Student: The target is a putative two-component sensor protein from Flavobacterium frigoris: MRYILYETDNKTVFLGKEINYIKNYIELQKLRLNNIENIFINIHGETRNKYMEPLLLISFIENAFKYGTDYKGVAYVKIKITITDAILDF

The starting antibody Fv, with heavy (HC) and light (LC) chains each numbered sequentially, is: VH: QVQLVQSGAEVRKPGASVTVSCKTSGYDFTDGLIVWVRQAPGQGLEWMGVIALFVGDTYFAQKFKGRVTLTRDTSTSTVFMELSSLRSDDTAIYYCARLNFLYDSSYGPRYSAFWGQGTLVTVSS VL: DIVMTQSPLSLPVTPGEAASISCRSSQSLLDSNGNNKLDWYLQKPGQSPQLLIYLASNRYTGVPHRFSGSGSGTEFTLKISRVEAEDVGVYYCMQLLNGITFGQGTKVEIK

This is the structural model for those sequences.
């Protein structure tokens, strides 16, 4: 299956692509961490014909893991994304 | 059609390095994780490391930390695995694999796994 | 590291008979979403591994219905209801909850 992006001639990117990047980042973090019992990820909604500012969601996700992970590698991260707006929670 | 095509067999002496390439096609290169797995003759599968292609972040099995490097070239849709300071017990078939993980059943790509054909690396004195 | 232990390591079977392969993990493979992060692979002679079962019990696309996976937590089973000649090879369980670890493999062959 080929994933097709709208290129923007401005400041936005296709939302579906940003969501895929976030999924890949989260899966990598799960593999690294010593304890993932407190990591909760929930993503709902349709991405078709929706665009957003580049790197906005991934930046929030990266920060959530950076500041939600203690010195023992235990992460306290709760992420809920509903595709009408983005809700990020720790 | 998703394909992962690896570079050809290599022969090296102990102490050298080797690089195995894994060229992908049939999907968005930045979508997914690429893992590297090896199999010594007559042995089972052994994970070496993983790279997240969009961000370029890596994570390695403890056994291979300091000896393995994973990089990617987005312009050619290719992942590279370099193993340094080779020893004779590094003789193995090396595989790349593209894995997609389902973590939200309401959205996202389906669970899938595609493997390269393998690359034999022989380390002999 | 999470240790994966398979049994048996060798499984000679007669065509048409059932086969069962066990996989035990050193710790629970349930993630916070309730998914068992355990996949089953088959490596046929001379081939790359191929995915059979993902998340303990889901058949991958194109996998015959004679393959089924079950189990949760630390105990998992792959069953082949009626073994066929094309099913020979080495079966691996693989955990992906924390790092990636394979079981030792179970060699299935026709006797």

How does it sit?

Tutor: The HC loops lie along a target helix, covering Tyr21, Asn24, Leu28 and Arg32. The LC reaches target Glu27, Ile36 and Phe40. All structures and verdicts on binding here are computed, not measured.

Student: What does LC Asn33→Asp do in the first round?

Tutor: It is predicted to stabilize the complex and becomes the baseline. Asn barely reaches target Lys30, whereas Asp forms a salt bridge with it, apparently outweighing repulsion from target Glu27.

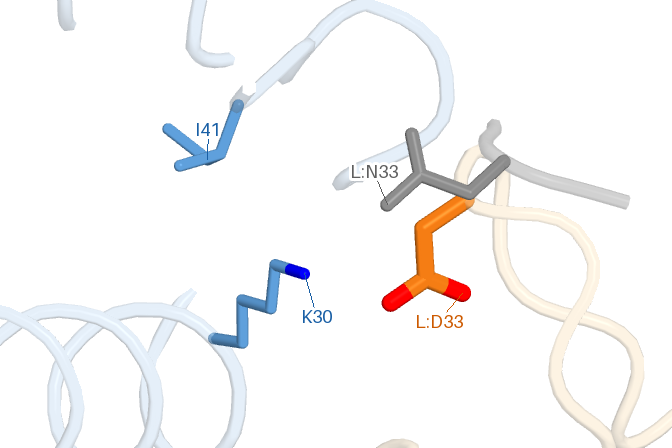
LC Asn33→Asp near target Lys30 and Ile41, with the old side chain gray, the new orange and target residues blue. These views use one predicted model apiece and draw its polar contacts as dashes; a bond that most other predictions lack is treated as absent in the text.

Student: And HC Leu33→Ala?

Tutor: That is predicted to destabilize the complex severely. Leu rests against target Asn24; with the much smaller Ala, no reliable pose emerges.

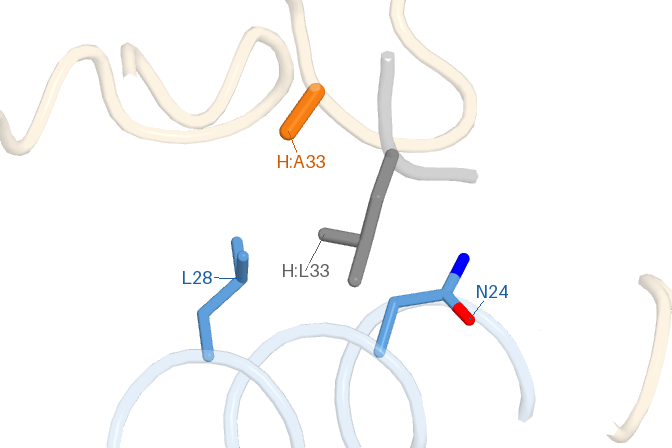
HC Leu33→Ala beside target Asn24 and Leu28.

Student: What about HC Phe54→Tyr with HC Phe101→Tyr?

Tutor: Strong destabilization is predicted. Phe54 contacts target Tyr21, Leu55 and Ile58, while Phe101 lies against target Asn24 and Glu27. An added hydroxyl may fit poorly at either site, but the resulting pose is too uncertain to tell.

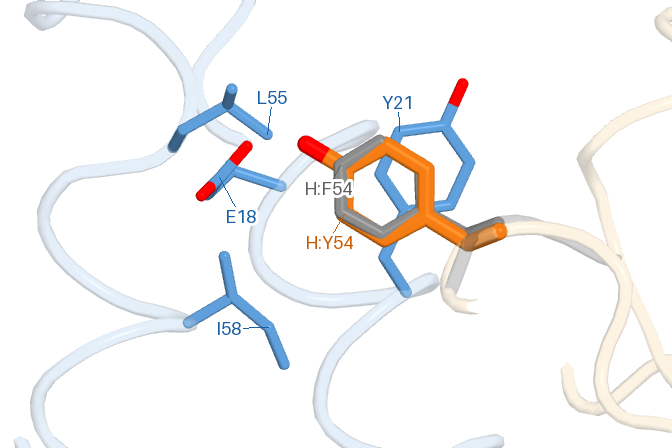
HC Phe54→Tyr amid target Tyr21, Leu55 and Ile58.

Student: HC Asn100→Thr with LC Asn98→Arg?

Tutor: The pair is predicted to destabilize the complex. Thr loses Asn100's hydrogen bond to target Asn24, and Arg bonds to the target backbone at Asn34 instead of Leu33. Either could be responsible.

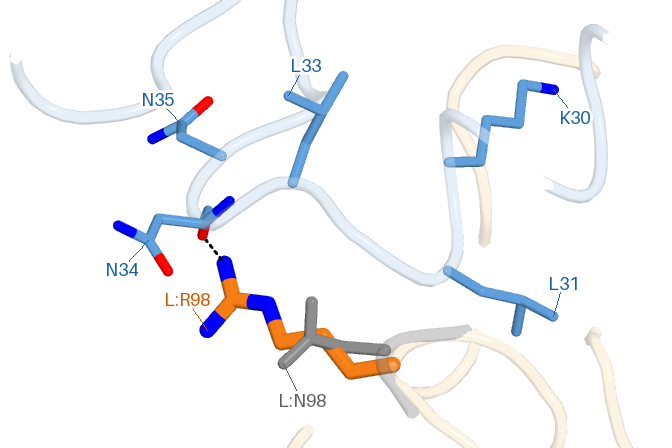
LC Asn98→Arg near target Leu33 and Asn34.

Student: How does HC Leu33→Thr fare?

Tutor: It is predicted to be heavily destabilizing. Like Ala, Thr gives no dependable pose in place of Leu's packing on target Asn24. Leu's greasy bulk may support the surrounding loops.

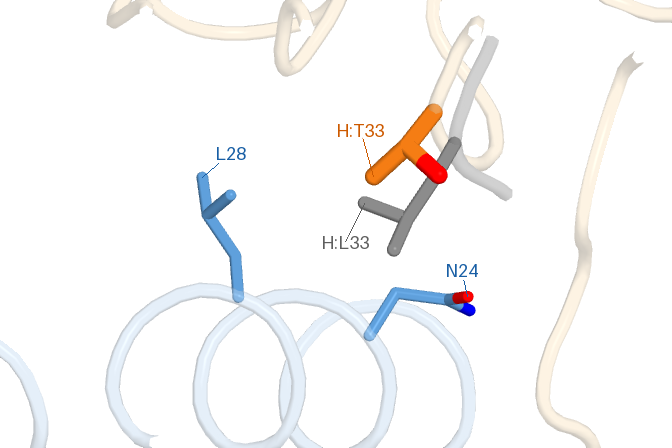
HC Leu33→Thr beside target Asn24 and Leu28.

Student: HC Val55→Asn with HC Tyr59→Leu?

Tutor: Together they are predicted to stabilize the complex, and both enter the baseline. Asn largely gives up Val's contact with target Tyr25. Leu keeps Tyr's contacts with target Leu31 and Arg32 and adds Leu28, while the HC Thr58 backbone bonds to Arg32. Better hydrophobic fit is plausible, though neither substitution is tested alone.

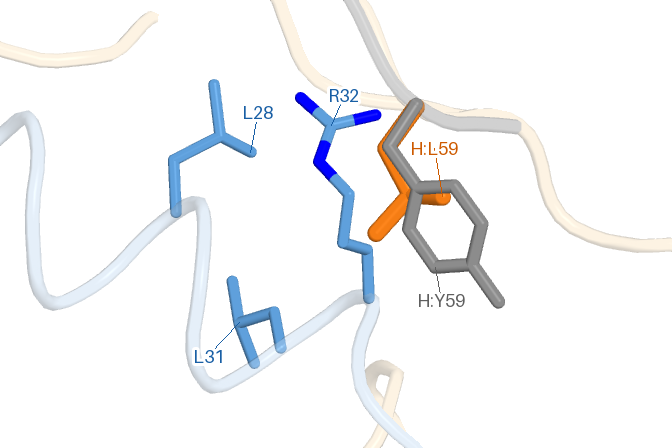
HC Tyr59→Leu against target Leu28, Leu31 and Arg32.

Student: What happens with HC Asp57→Leu?

Tutor: The complex is predicted to lose stability. Leu still touches target Leu28, but the salt bridge to target Arg32 disappears, as does HC Thr58's bond there. The charge probably matters.

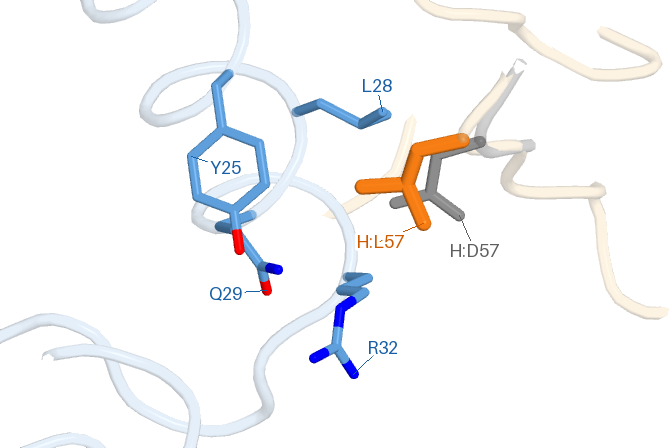
HC Asp57→Leu near target Leu28 and Arg32.

Student: HC Asp31→Leu with LC Leu97→Tyr?

Tutor: Stabilization is predicted, so both carry forward. Asp only grazes target Tyr21, whereas Leu packs against it and Asn20. Tyr, like the Leu it replaces, meets target Ile36. HC Asp104 also gains contacts with target Gly16 and Asn20, although HC Leu33 leaves target Asn24. The credit cannot be divided.

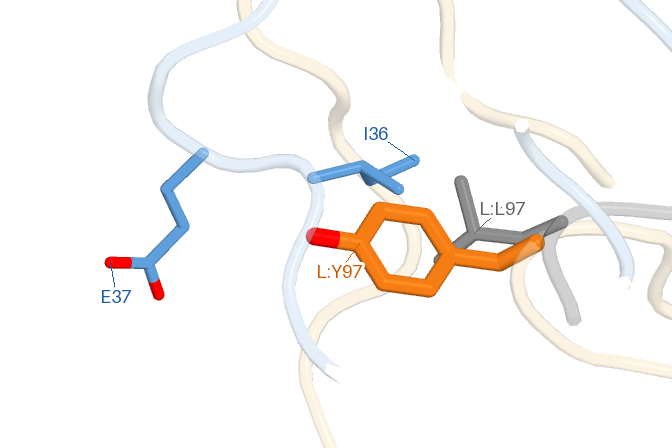
LC Leu97→Tyr beside target Ile36 and Glu37.

Student: And HC Asp57→Glu?

Tutor: Predicted stability hardly changes, so Asp stays. Glu preserves the salt bridge to target Arg32 and the hydrogen bond to target Gln29, suggesting that charge matters more than length.

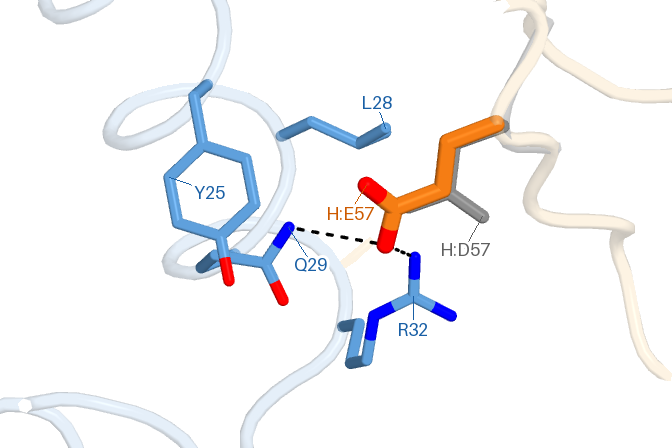
HC Asp57→Glu near target Gln29 and Arg32.

Student: HC Leu31→Asp with LC Gly99→Thr?

Tutor: This round is predicted to be neutral, and the baseline stands. Asp surrenders Leu's packing on target Asn20 and Tyr21, while Thr retains Gly's backbone bond to target Leu31. So HC Leu31 may be dispensable, unless Thr compensates.

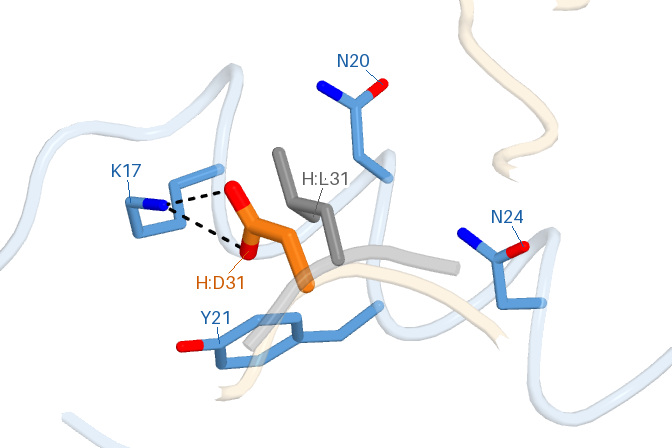
HC Leu31→Asp near target Asn20 and Tyr21.

Student: What about LC Ser32→Gly?

Tutor: Stability is predicted to hold level, and Ser remains. Its bond to the target Ile39 backbone and contact with target Phe40 give way to a backbone bond with target Ile36, perhaps an even trade.

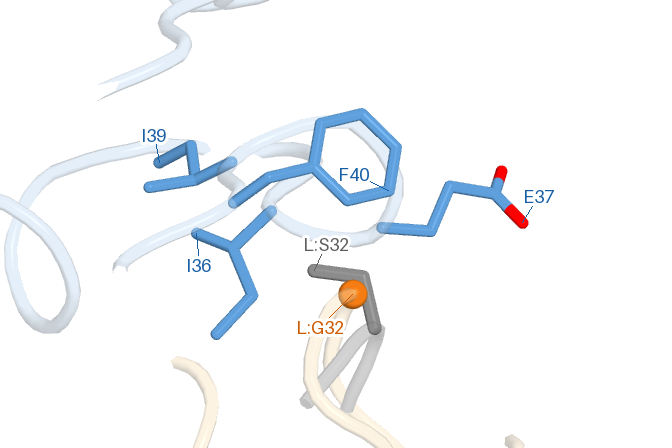
LC Ser32→Gly near target Ile36, Ile39 and Phe40.

Student: HC Leu59→Gln with LC Tyr97→Trp?

Tutor: These are predicted to destabilize the complex. Gln bonds to the target Arg32 backbone but abandons target Leu28 and Leu31. Trp keeps target Ile36 and adds Glu37. Lost hydrophobic packing could explain it, though Trp's bulk might contribute.

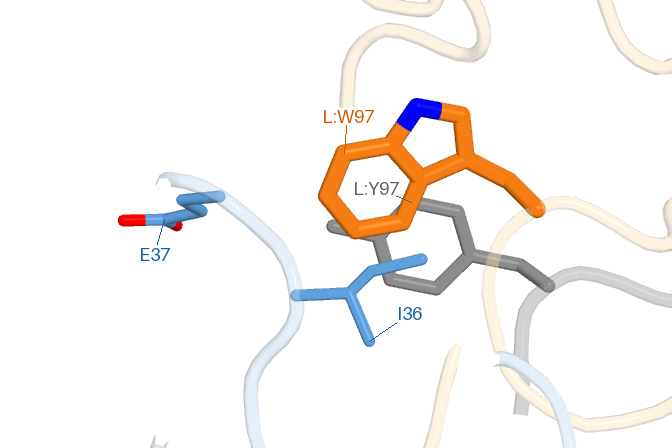
LC Tyr97→Trp beside target Ile36 and Glu37.

Student: HC Phe54→His with HC Arg110→Phe?

Tutor: No real shift in stability is predicted, and neither is kept. His retains target Tyr21 but loses Tyr25 and Ile58, so those contacts may be secondary. Neither residue at HC 110 steadily touches the target.

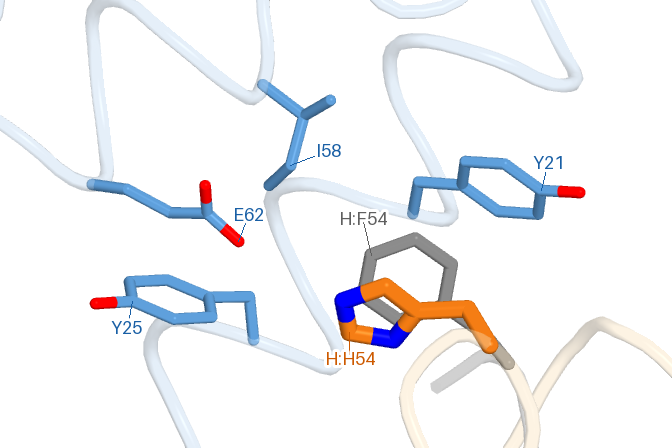
HC Phe54→His near target Tyr21, Tyr25 and Ile58.

Student: HC Tyr107→Asp with HC Arg110→Phe?

Tutor: Predicted stability stays about the same, as does the baseline. Tyr's packing on target Gly16 and Lys17 vanishes, and neither new residue makes a lasting contact.

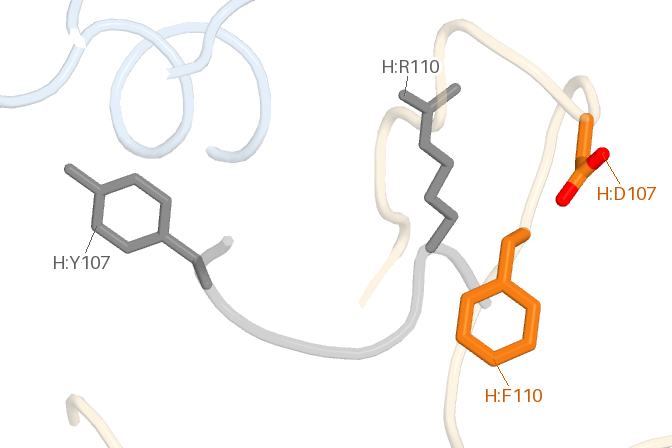
HC Tyr107→Asp and HC Arg110→Phe, with the old binder overlaid on the new pose and no target residue close enough to draw.

Student: And HC Tyr107→Asp alone?

Tutor: It is predicted to preserve stability and is not adopted. The same packing goes, while HC Phe101 gains contacts with target Lys23 and Asn24. The loop may adjust to compensate.

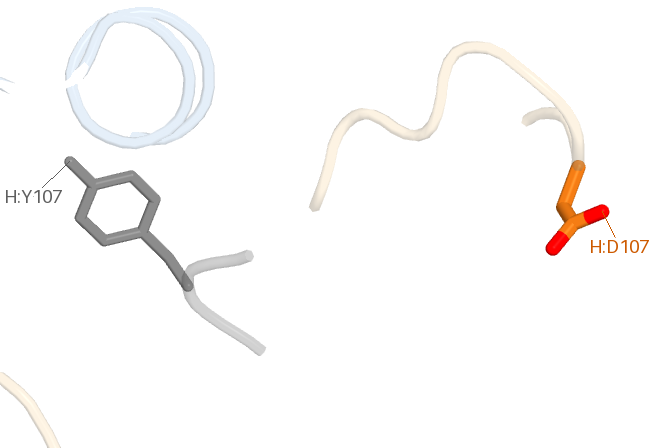
HC Tyr107→Asp, with the old binder overlaid on the new pose and no target residue close enough to draw.

Student: HC Leu102→Tyr with LC Tyr97→Leu?

Tutor: The prediction is destabilization. Tyr102 only brushes target Asn20, where Leu packed, while LC Leu97 still meets target Ile36. Either poor fit at HC 102 or losing the LC ring could be the cause.

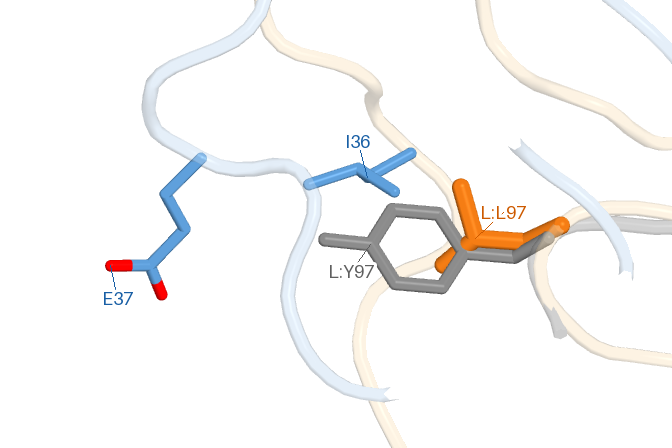
LC Tyr97→Leu beside target Ile36 and Glu37.

Student: Which design is best overall?

Tutor: The baseline from round eight, carrying HC Leu31, Asn55 and Leu59 with LC Asp33 and Tyr97. It is predicted to form a far more stable complex than the start, with moderate confidence in its interface.

Its sequence is: VH: QVQLVQSGAEVRKPGASVTVSCKTSGYDFTLGLIVWVRQAPGQGLEWMGVIALFNGDTLFAQKFKGRVTLTRDTSTSTVFMELSSLRSDDTAIYYCARLNFLYDSSYGPRYSAFWGQGTLVTVSS VL: DIVMTQSPLSLPVTPGEAASISCRSSQSLLDSDGNNKLDWYLQKPGQSPQLLIYLASNRYTGVPHRFSGSGSGTEFTLKISRVEAEDVGVYYCMQLYNGITFGQGTKVEIK

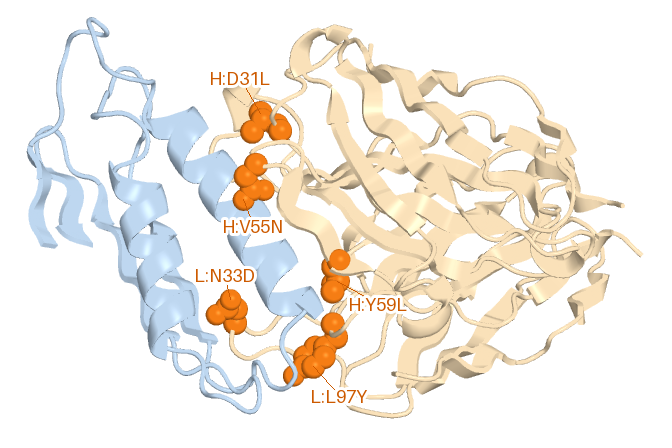
The final complex, with the target pale blue, the binder pale orange and side chains differing from the start as orange spheres.

Student: So what does this target want?

Tutor: The predictions favor acidic partners for its basic residues: Asp at LC 33 for target Lys30, and Asp or Glu at HC 57 for target Arg32. They also favor keeping Leu at HC 33.

Paired substitutions point more tentatively to Leu at HC 59 against target Leu28 and Leu31, Tyr at LC 97 against target Ile36, and Leu at HC 102 against target Asn20. They also support keeping HC Asn100 and LC Asn98 as hydrogen-bond partners. HC 107, HC 110 and LC 32 appear tolerant.

The predictions argue against shrinking HC Leu33, replacing the HC 57 acid with a hydrophobic residue, or putting Tyr at both HC 54 and HC 101.